# Editing a nanobody against an acyl carrier protein

The surface this binder covers is a patch of helix and loop, drawn largely from the two ends of the target's chain. The target is an acyl carrier protein from Planctomycetota bacterium, possibly one domain of it, and the binder is a 126-residue nanobody.

Target sequence: MGIPTINQRVTAAIAEEFELDSAQITPDARLIEDLGLDSLDSVDLIAALEREFKVKCPEAEARNLRTVGEIFEFVAQLQPA

Starting binder: QVQLVESGGGLVQAGGSLRLSCAASGNISYVRNMGWYRQTPGSQRELVATIRVLLGRFAGNTNYVDSVKGRFTISGDNAKNTVYLQMSSLKPEDTAVYYCNLGRIDPDTDEYYNYWGQGTQVTVSS

This is the structural model for those sequences.
């Protein structure tokens, strides 16, 4: 059993926070249209990611995230080198 | 898989200016940084300047080695996926091979990989 990837951890965090089936959380899934999350849910999403990864998310960039794939790339770019 | 194409090096007199360019192509998702390093024979490759990339755009967070602050400026053109190093007030000690660098996260392994250009010679005569 290996260490989960960043993308696996993001998927688990989203599934847990919003009580979604992990199978719904695919890179092309749109946060609003496919997962049913609204703008108020964006606050909870940012908080869940900050908690899971122990990072501070730049809010202006986080607001523009539209798909799970964009979240994956966003979180990966915030990790320490 | 990632290709970096550099241009702009050459011979210049002390006090002069050059602009280096580096265009990135290929698999450029998950790019975290781009920048410039330089190397003289017998020495390790030295960081010159970096610029942060976020979601495929140059984010404006820049870092410079102290010896070039105020003289060199790194910038980017999002439309061309191209980073520039504007070098001004050049000194003979700036003579080196300059390498474009791109740092990328592999999403399947979470490993950080550095990609390098071929290098372009900058020679500053006194």
């Amino acid at each position: 059993m290996g260490i989960p990837t960043i993308n696996q951890r993001v998927t688990a965090a989203i599934a847990e926070e919003f009580e979604l089936d992990s199978a719904q959380i695919t890179p092309d899934a749109r946060l609003i249209e496919d997962l049913g999350l609204d703008s108020l849910d964006s606050v909870d999403l940012i908080a869940a990611l900050e908690r899971e990864f122990k990072v501070k998310c730049p809010e202006a960039e986080a607001r523009n995230l539209r798909t799970v794939g964009e979240i994956f790339e966003f979180v990966a770019q915030l990790q320490p080198a | 898989q990632v290709q970096l194409v550099e241009s702009g090096g050459g011979l210049v007199q002390a006090g002069g200016s050059l602009r280096l360019s580096c265009a990135a192509s290929g698999n450029i998702s998950y790019v975290r940084n781009m920048g410039w390093y330089r190397q003289t024979p017998g020495s390790q490759r030295e960081l010159v300047a970096t610029i942060r990339v976020l979601l495929g755009r140059f984010a404006g967070n820049t870092n410079y080695v102290d010896s070039v602050k105020g003289r060199f400026t790194i910038s980017g053109d999002n439309a061309k996926n191209t980073v520039y190093l504007q070098m001004s007030s050049l000194k003979p000690e700036d003579t080196a091979v300059y390498y474009c660098n791109l740092g990328r996260i592999d999403p399947d392994t979470d490993e950080y990989y550095n990609y390098w250009g071929q290098g372009t010679q900058v020679t500053v005569s006194s």

Numbering runs sequentially along each chain and follows no antibody scheme. Every structure and outcome here comes from a prediction model, with nothing measured in an assay. Edits are always to the binder, and each variant is made from, and compared with, the best design so far.

## L54S, G56N and D110Y

The starting design has no reliable pose, so the old residues have no known partners. Do two polar edits in CDR2 and a tyrosine in CDR3 change predicted binding?

The variant scores below the start and is dropped. Its placement is also uncertain, so contacts offer no explanation.

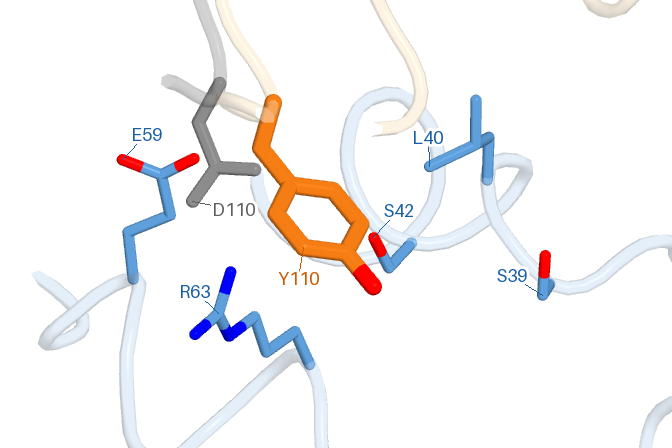
D110Y near target S39, L40 and E59, with the old binder overlaid on the new pose (old side chain gray, new orange, target residues blue). Only one of the repeated predictions is pictured each time, with dashes for its possible hydrogen bonds; the text follows the consensus of the predictions, so the two can differ.

## R52G

R52, in CDR2, likewise has no known partner. What does removing its long, positive side chain do?

Computed binding goes up, and R52G is carried forward. G52 makes no lasting contact with the target, so any benefit is probably indirect, perhaps through loop flexibility.

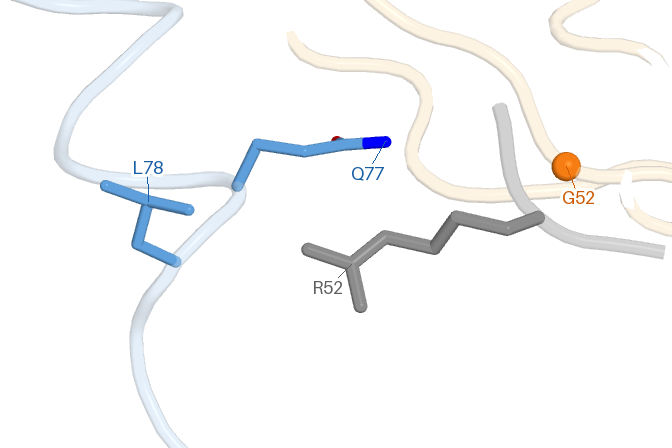
R52G beside target Q77 and L78.

## R32Q, L54Y and I105Y

In CDR1, R32 hydrogen-bonds to the backbone of target Q79 and lies against A81. L54 in CDR2 rests on target E61 and Q77, while I105 in CDR3 grazes target A76. How do a glutamine and two tyrosines fare?

The modelled interaction gets much weaker, and the edits are discarded. No dependable pose remains to show which is responsible.

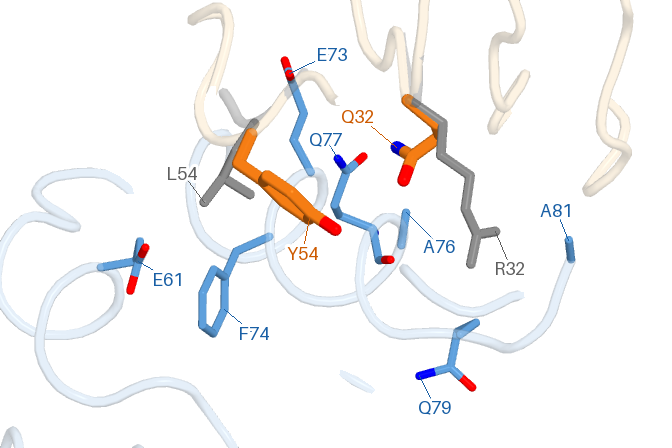
R32Q and L54Y overlaid on the earlier pose, near target E61, Q77, Q79 and A81.

## R32Q, G103R and I105Y

R32 again starts against target Q79 and A81, and I105 at the edge of A76. G103, in CDR3, has no stable partner. What happens with this combination?

It is a far better predicted binder, and all three edits are kept. Q32 retains the contacts with target Q79 and A81 and adds Q77. Y105 lies against target I6 and A76, while R103 only brushes A81. Elsewhere, binder L54 gains target F74 and L78, Y112 hydrogen-bonds to the backbone of target A76, and D110 loses its packing against target I6.

The ring of Y105 plausibly bridges nonpolar side chains from opposite ends of the target, though no edit can take sole credit. The contrast with the previous variant suggests that L54Y hurts, G103R helps, or both.

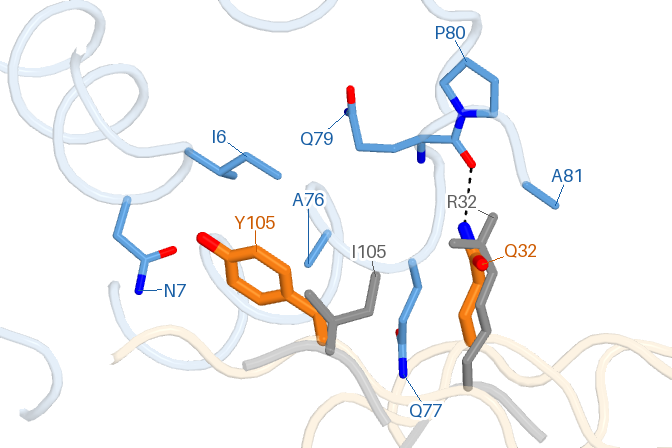
R32Q and I105Y with target I6, A76, Q77, Q79 and A81.

## Y105I and Y112E

Y105 spans target I6 and A76. Y112, also in CDR3, bonds to the backbone of target A76 and leans on Q79. What follows from replacing both rings?

Computed binding falls sharply, so the tyrosines stay. I105 still touches both partners, but E112 has no steady contact. Binder P107 moves onto target I6 and N7, while Y30 loses its packing on target F72 and A76 and its backbone bond to E73. The disturbance thus seems to spread from CDR3 to CDR1.

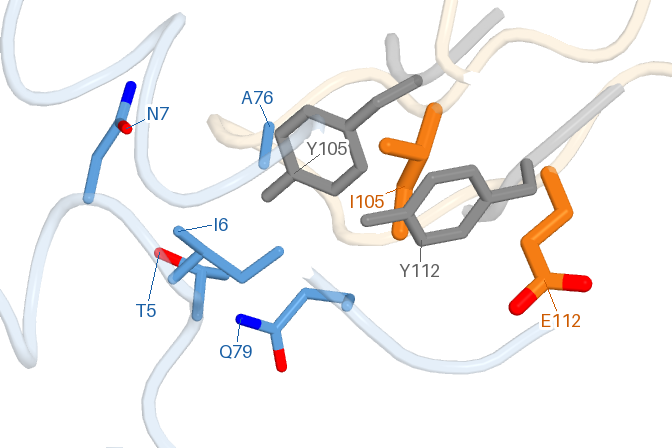
Y105I and Y112E near target I6, A76 and Q79.

## G56K, Y105R and Y112W

G56, in CDR2, just reaches target E73 and Q77, while the tyrosines cover target I6, A76 and Q79. How do two positive charges and a larger ring compare?

The variant scores far below the best design so far and is set aside. K56 merely grazes target E73. R105 keeps target I6 but trades A76 for a bond to the P80 backbone. W112 rests on target A81 without the A76 bond, and binder Q32 and L54 lose packing too. Losing the hold around target A76 may be part of the cost.

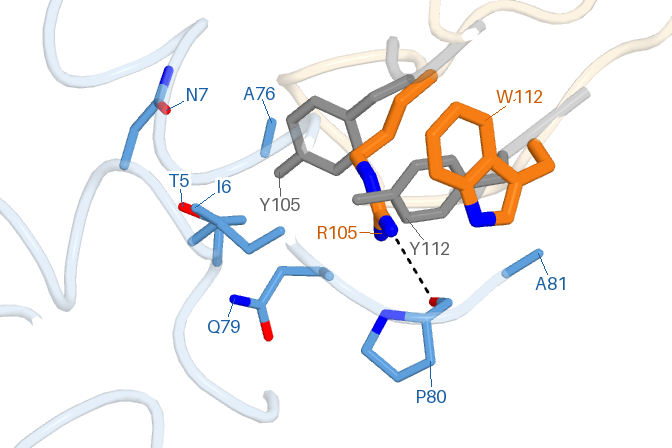
Y105R and Y112W among target I6, A76, Q79, P80 and A81.

## Y112H

Y112 bonds to the backbone of target A76 and touches Q79. Can histidine, another ring able to hydrogen-bond, stand in?

This edit is expected to hurt badly and is not kept. The model no longer places the binder with confidence. Histidine is shorter, so the site probably depends on the reach of tyrosine's hydroxyl.

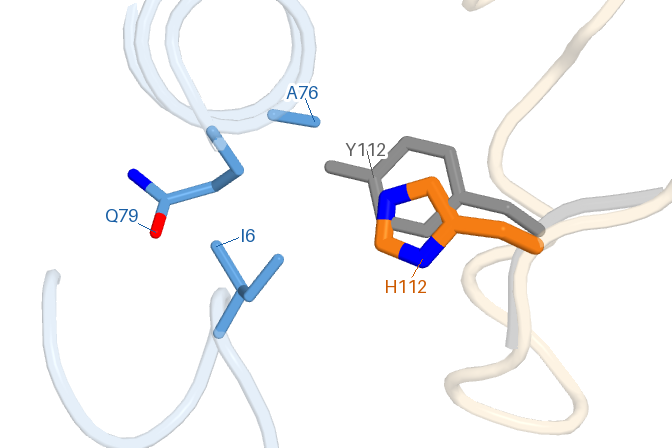
Y112H with target I6, A76 and Q79.

## Y105L

Y105 sits against target I6 and A76, both nonpolar. What does leucine do here?

The modelled interaction weakens greatly, and Y105 remains. L105 touches target A76 but not I6, which binder D110 now packs against, and L54 loses target L78. Hydrophobicity alone appears insufficient without tyrosine's size and shape.

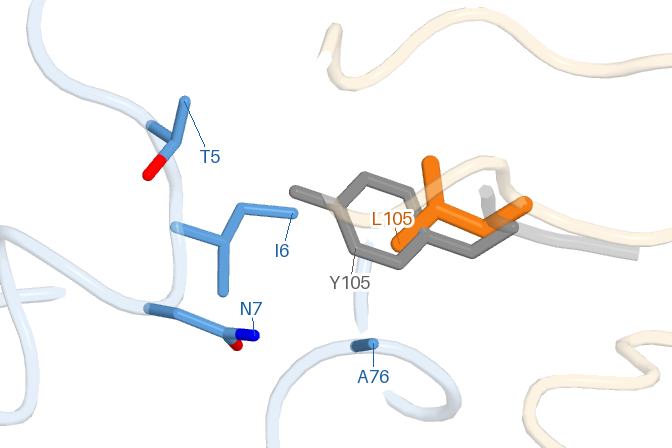
Y105L near target I6 and A76.

## L55V, Y105E and D110N

L55, in CDR2, nestles against target L65, E70 and F74, and its backbone bonds to Q77. Y105 covers target I6 and A76, while D110 touches target T5 and bonds to the I6 backbone. What comes of changing all three?

The result is a far poorer predicted binder, with no trustworthy pose, and it is dropped. A shorter side chain at 55 and a charge at 105 could each spoil nonpolar packing, but their effects cannot be separated.

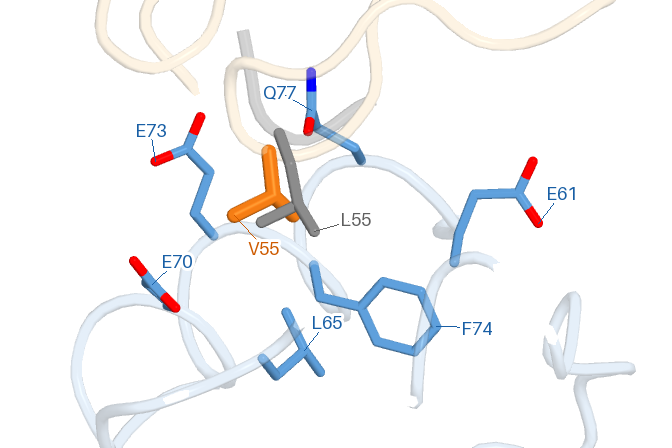
L55V facing target L65, E70, F74 and Q77.

## Y105W

Y105 still bridges target I6 and A76. How does a bigger aromatic compare?

Computed binding drops steeply, so tyrosine stays. With no reliable pose, the reason is a guess: tryptophan may be too bulky. Together with the leucine result, this suggests a narrow preference in shape.

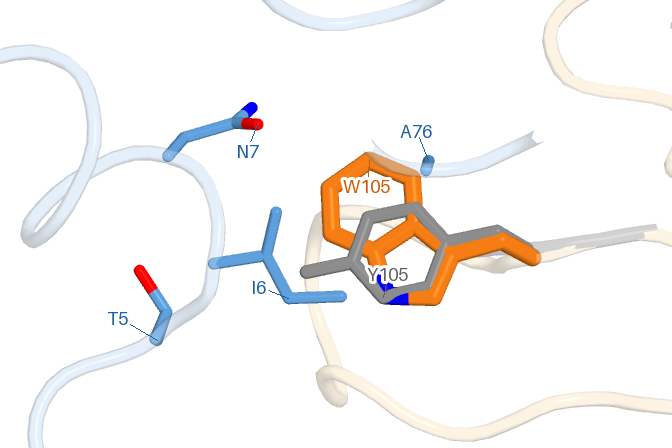
Y105W overlaid on the earlier pose, beside target I6 and A76.

## N33A and G52R

N33, in CDR1, skims target A81, and G52 has no lasting partner. What happens when one shrinks and the other returns to arginine?

The variant scores above the best design so far, and both edits are carried forward. A33 makes no steady contact, while R52 hydrogen-bonds to the backbones of target Q77 and Q79. Arginine's donors suit backbone carbonyls, a likely source of the gain, though N33A may contribute. Since removing this arginine helped at the start, its value seems to depend on the surrounding residues and pose.

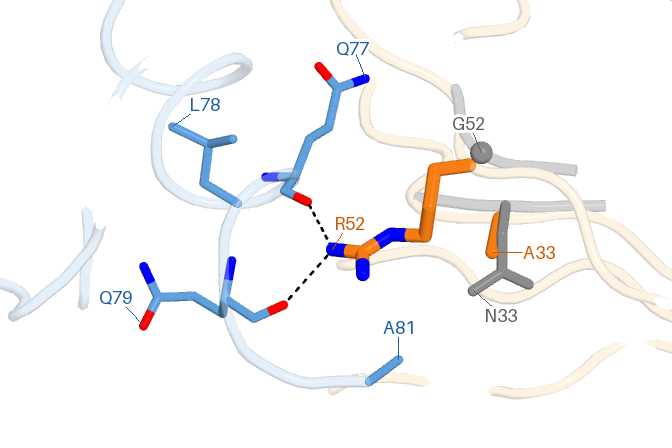
G52R and N33A near target Q77, Q79 and A81.

## Y30V

Y30, in CDR1, hydrogen-bonds to target N7, lies across F72, E73 and A76, and bonds to E73 through its own backbone. What does valine do in its place?

The modelled interaction gets much weaker, and Y30 is retained. V30 touches only target E73, and binder L55 and Y112 lose some packing. New contacts, including a salt bridge from binder R104 to target E73, do not compensate. Valine presumably cannot both cover the helix and reach N7.

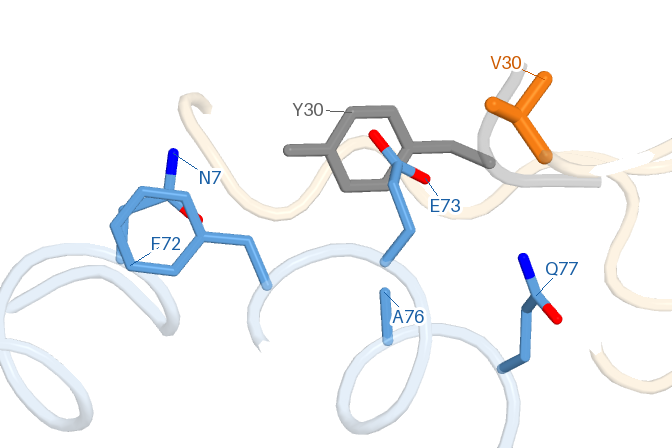
Y30V with target N7, F72, E73 and A76.

## R52K, V53Q and L55E

In CDR2, R52 bonds to the backbones of target Q77 and Q79, and V53 brushes Q77. L55 contacts target L65, E70, E73, F74 and Q77. How does a more polar loop fare?

These edits together are expected to hurt greatly and are discarded. No dependable pose emerges. Glutamate at 55 is one suspect, since it would face both nonpolar and acidic target residues.

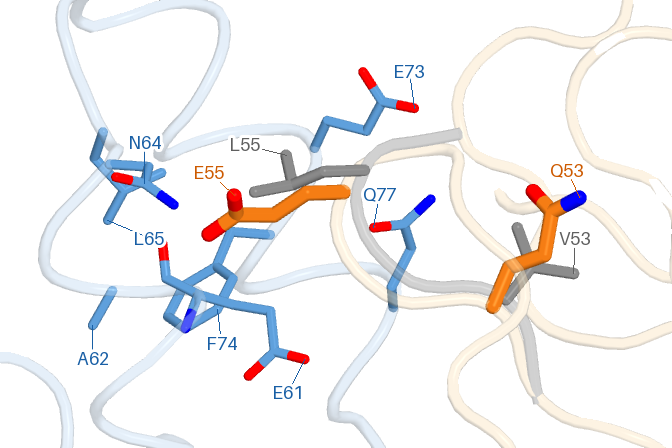
L55E and V53Q overlaid on the earlier pose, near target L65, E73, F74 and Q77.

## Q32F, Y105W and P107G

Q32 touches target Q77 and A81 and bonds to the Q79 backbone. Y105 covers target I6 and A76, and P107 in CDR3 grazes target N7. What do two large rings and a glycine bring?

Computed binding goes far down, the pose becomes uncertain, and nothing is kept. Y105W was damaging alone, so this says little about the other edits.

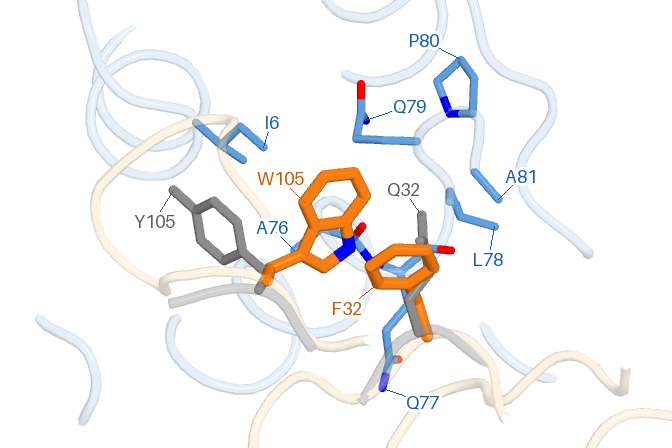
Y105W and Q32F overlaid on the earlier pose, with target I6, A76, Q79 and A81.

## Y30F, L55A and G56N

Y30 links target N7 to the helix around E73, L55 rests by target L65 and F74, and G56 skims target E73 and Q77. What is the effect of editing them together?

This is a much poorer predicted binder and is set aside. The pose shifts, none of the new residues holds a steady contact, and binder L54 leaves target Q77. Removing both the Y30 hydroxyl and the bulk of L55 may loosen the anchoring.

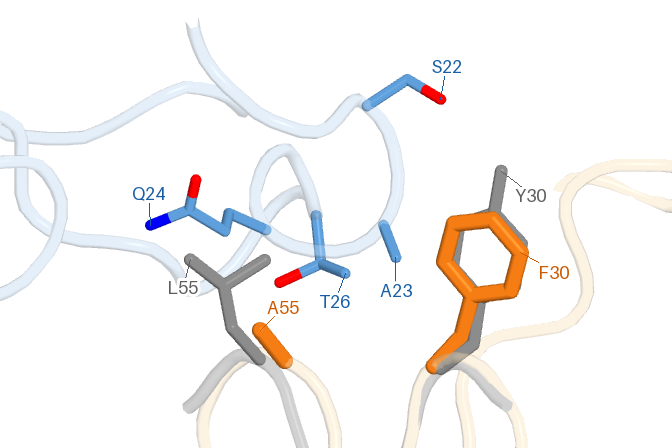
Y30F and L55A, with the old binder overlaid on the new pose, near target S22, A23, Q24 and T26.

## R52D, L54Y and Y105R

R52 bonds to the backbones of target Q77 and Q79, L54 lies against target E61, Q77 and L78, and Y105 meets target I6 and A76. How does this set compare?

It scores far below the best design so far and is dropped. Without a reliable pose the cause is unclear, although aspartate cannot donate arginine's hydrogen bonds.

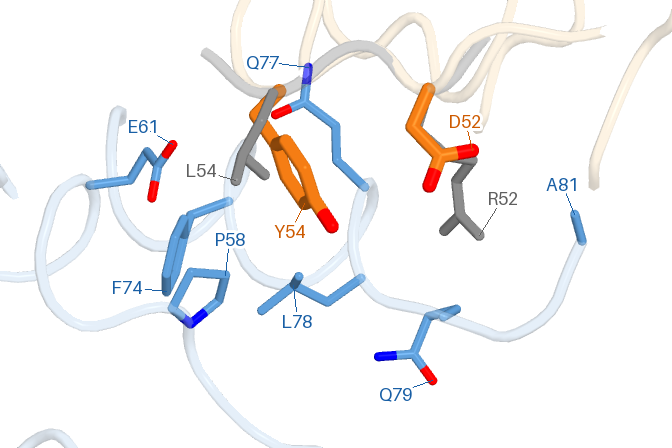
L54Y and R52D overlaid on the earlier pose, near target E61, Q77, L78 and Q79.

## S29T, Y105M and Y112N

S29, in CDR1, just touches target E73. Y105 covers target I6 and A76, while Y112 contacts target I6 and Q79 and bonds to the A76 backbone. What do threonine, methionine and asparagine offer?

The modelled interaction becomes far weaker, so none is kept. T29 and N112 lack steady contacts, and M105 touches target I6 and Q79 but not A76. Binder Y30 loses much of its hold on the helix, as it did with Y105I and Y112E. Despite new contacts from Q32, L54 and L55, this suggests that the CDR3 tyrosines help position Y30.

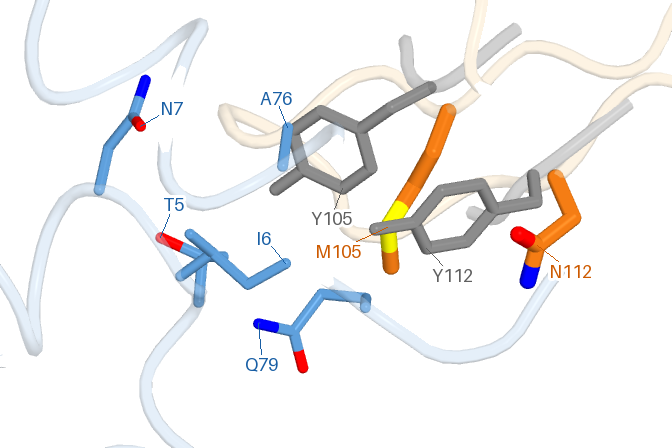
Y105M and Y112N near target I6, A76 and Q79.

## What this target wants from a binder

The best design overall comes from the N33A and G52R variant. It differs from the start by R32Q, N33A, G103R and I105Y, and is a far better predicted binder with a confidently modelled interface.

Final binder: QVQLVESGGGLVQAGGSLRLSCAASGNISYVQAMGWYRQTPGSQRELVATIRVLLGRFAGNTNYVDSVKGRFTISGDNAKNTVYLQMSSLKPEDTAVYYCNLRRYDPDTDEYYNYWGQGTQVTVSS

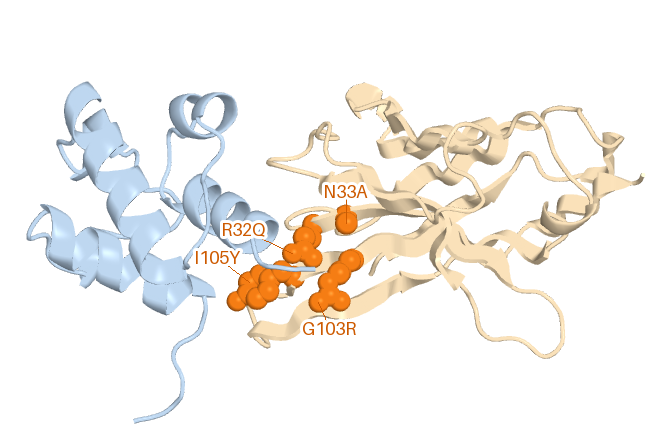
The whole final complex, with the target pale blue, the binder pale orange and side chains that differ from the start as orange spheres.

The predictions favor tyrosines at binder positions 30, 105 and 112, gathered around target A76. Y30 covers the helix and bonds to target N7, Y105 bridges target I6 and A76, and Y112 bonds to the A76 backbone. Single edits support each of these choices.

They also favor hydrogen-bond donors facing the target's backbone at Q77 and Q79, supplied by binder Q32 and R52, and leucines at 54 and 55 against the patch around target L65, F74 and L78. Binder V31 adds a backbone bond to target Q77, and D110 holds target T5 and I6. The preferences at 32, 52, 54, 55 and 110 are less certain, because they rest mostly on combined edits.

In these predictions, the changes to avoid are shortening any of the three tyrosines, enlarging 105 to tryptophan and, more tentatively, shrinking or charging L55 or putting tyrosine at 54.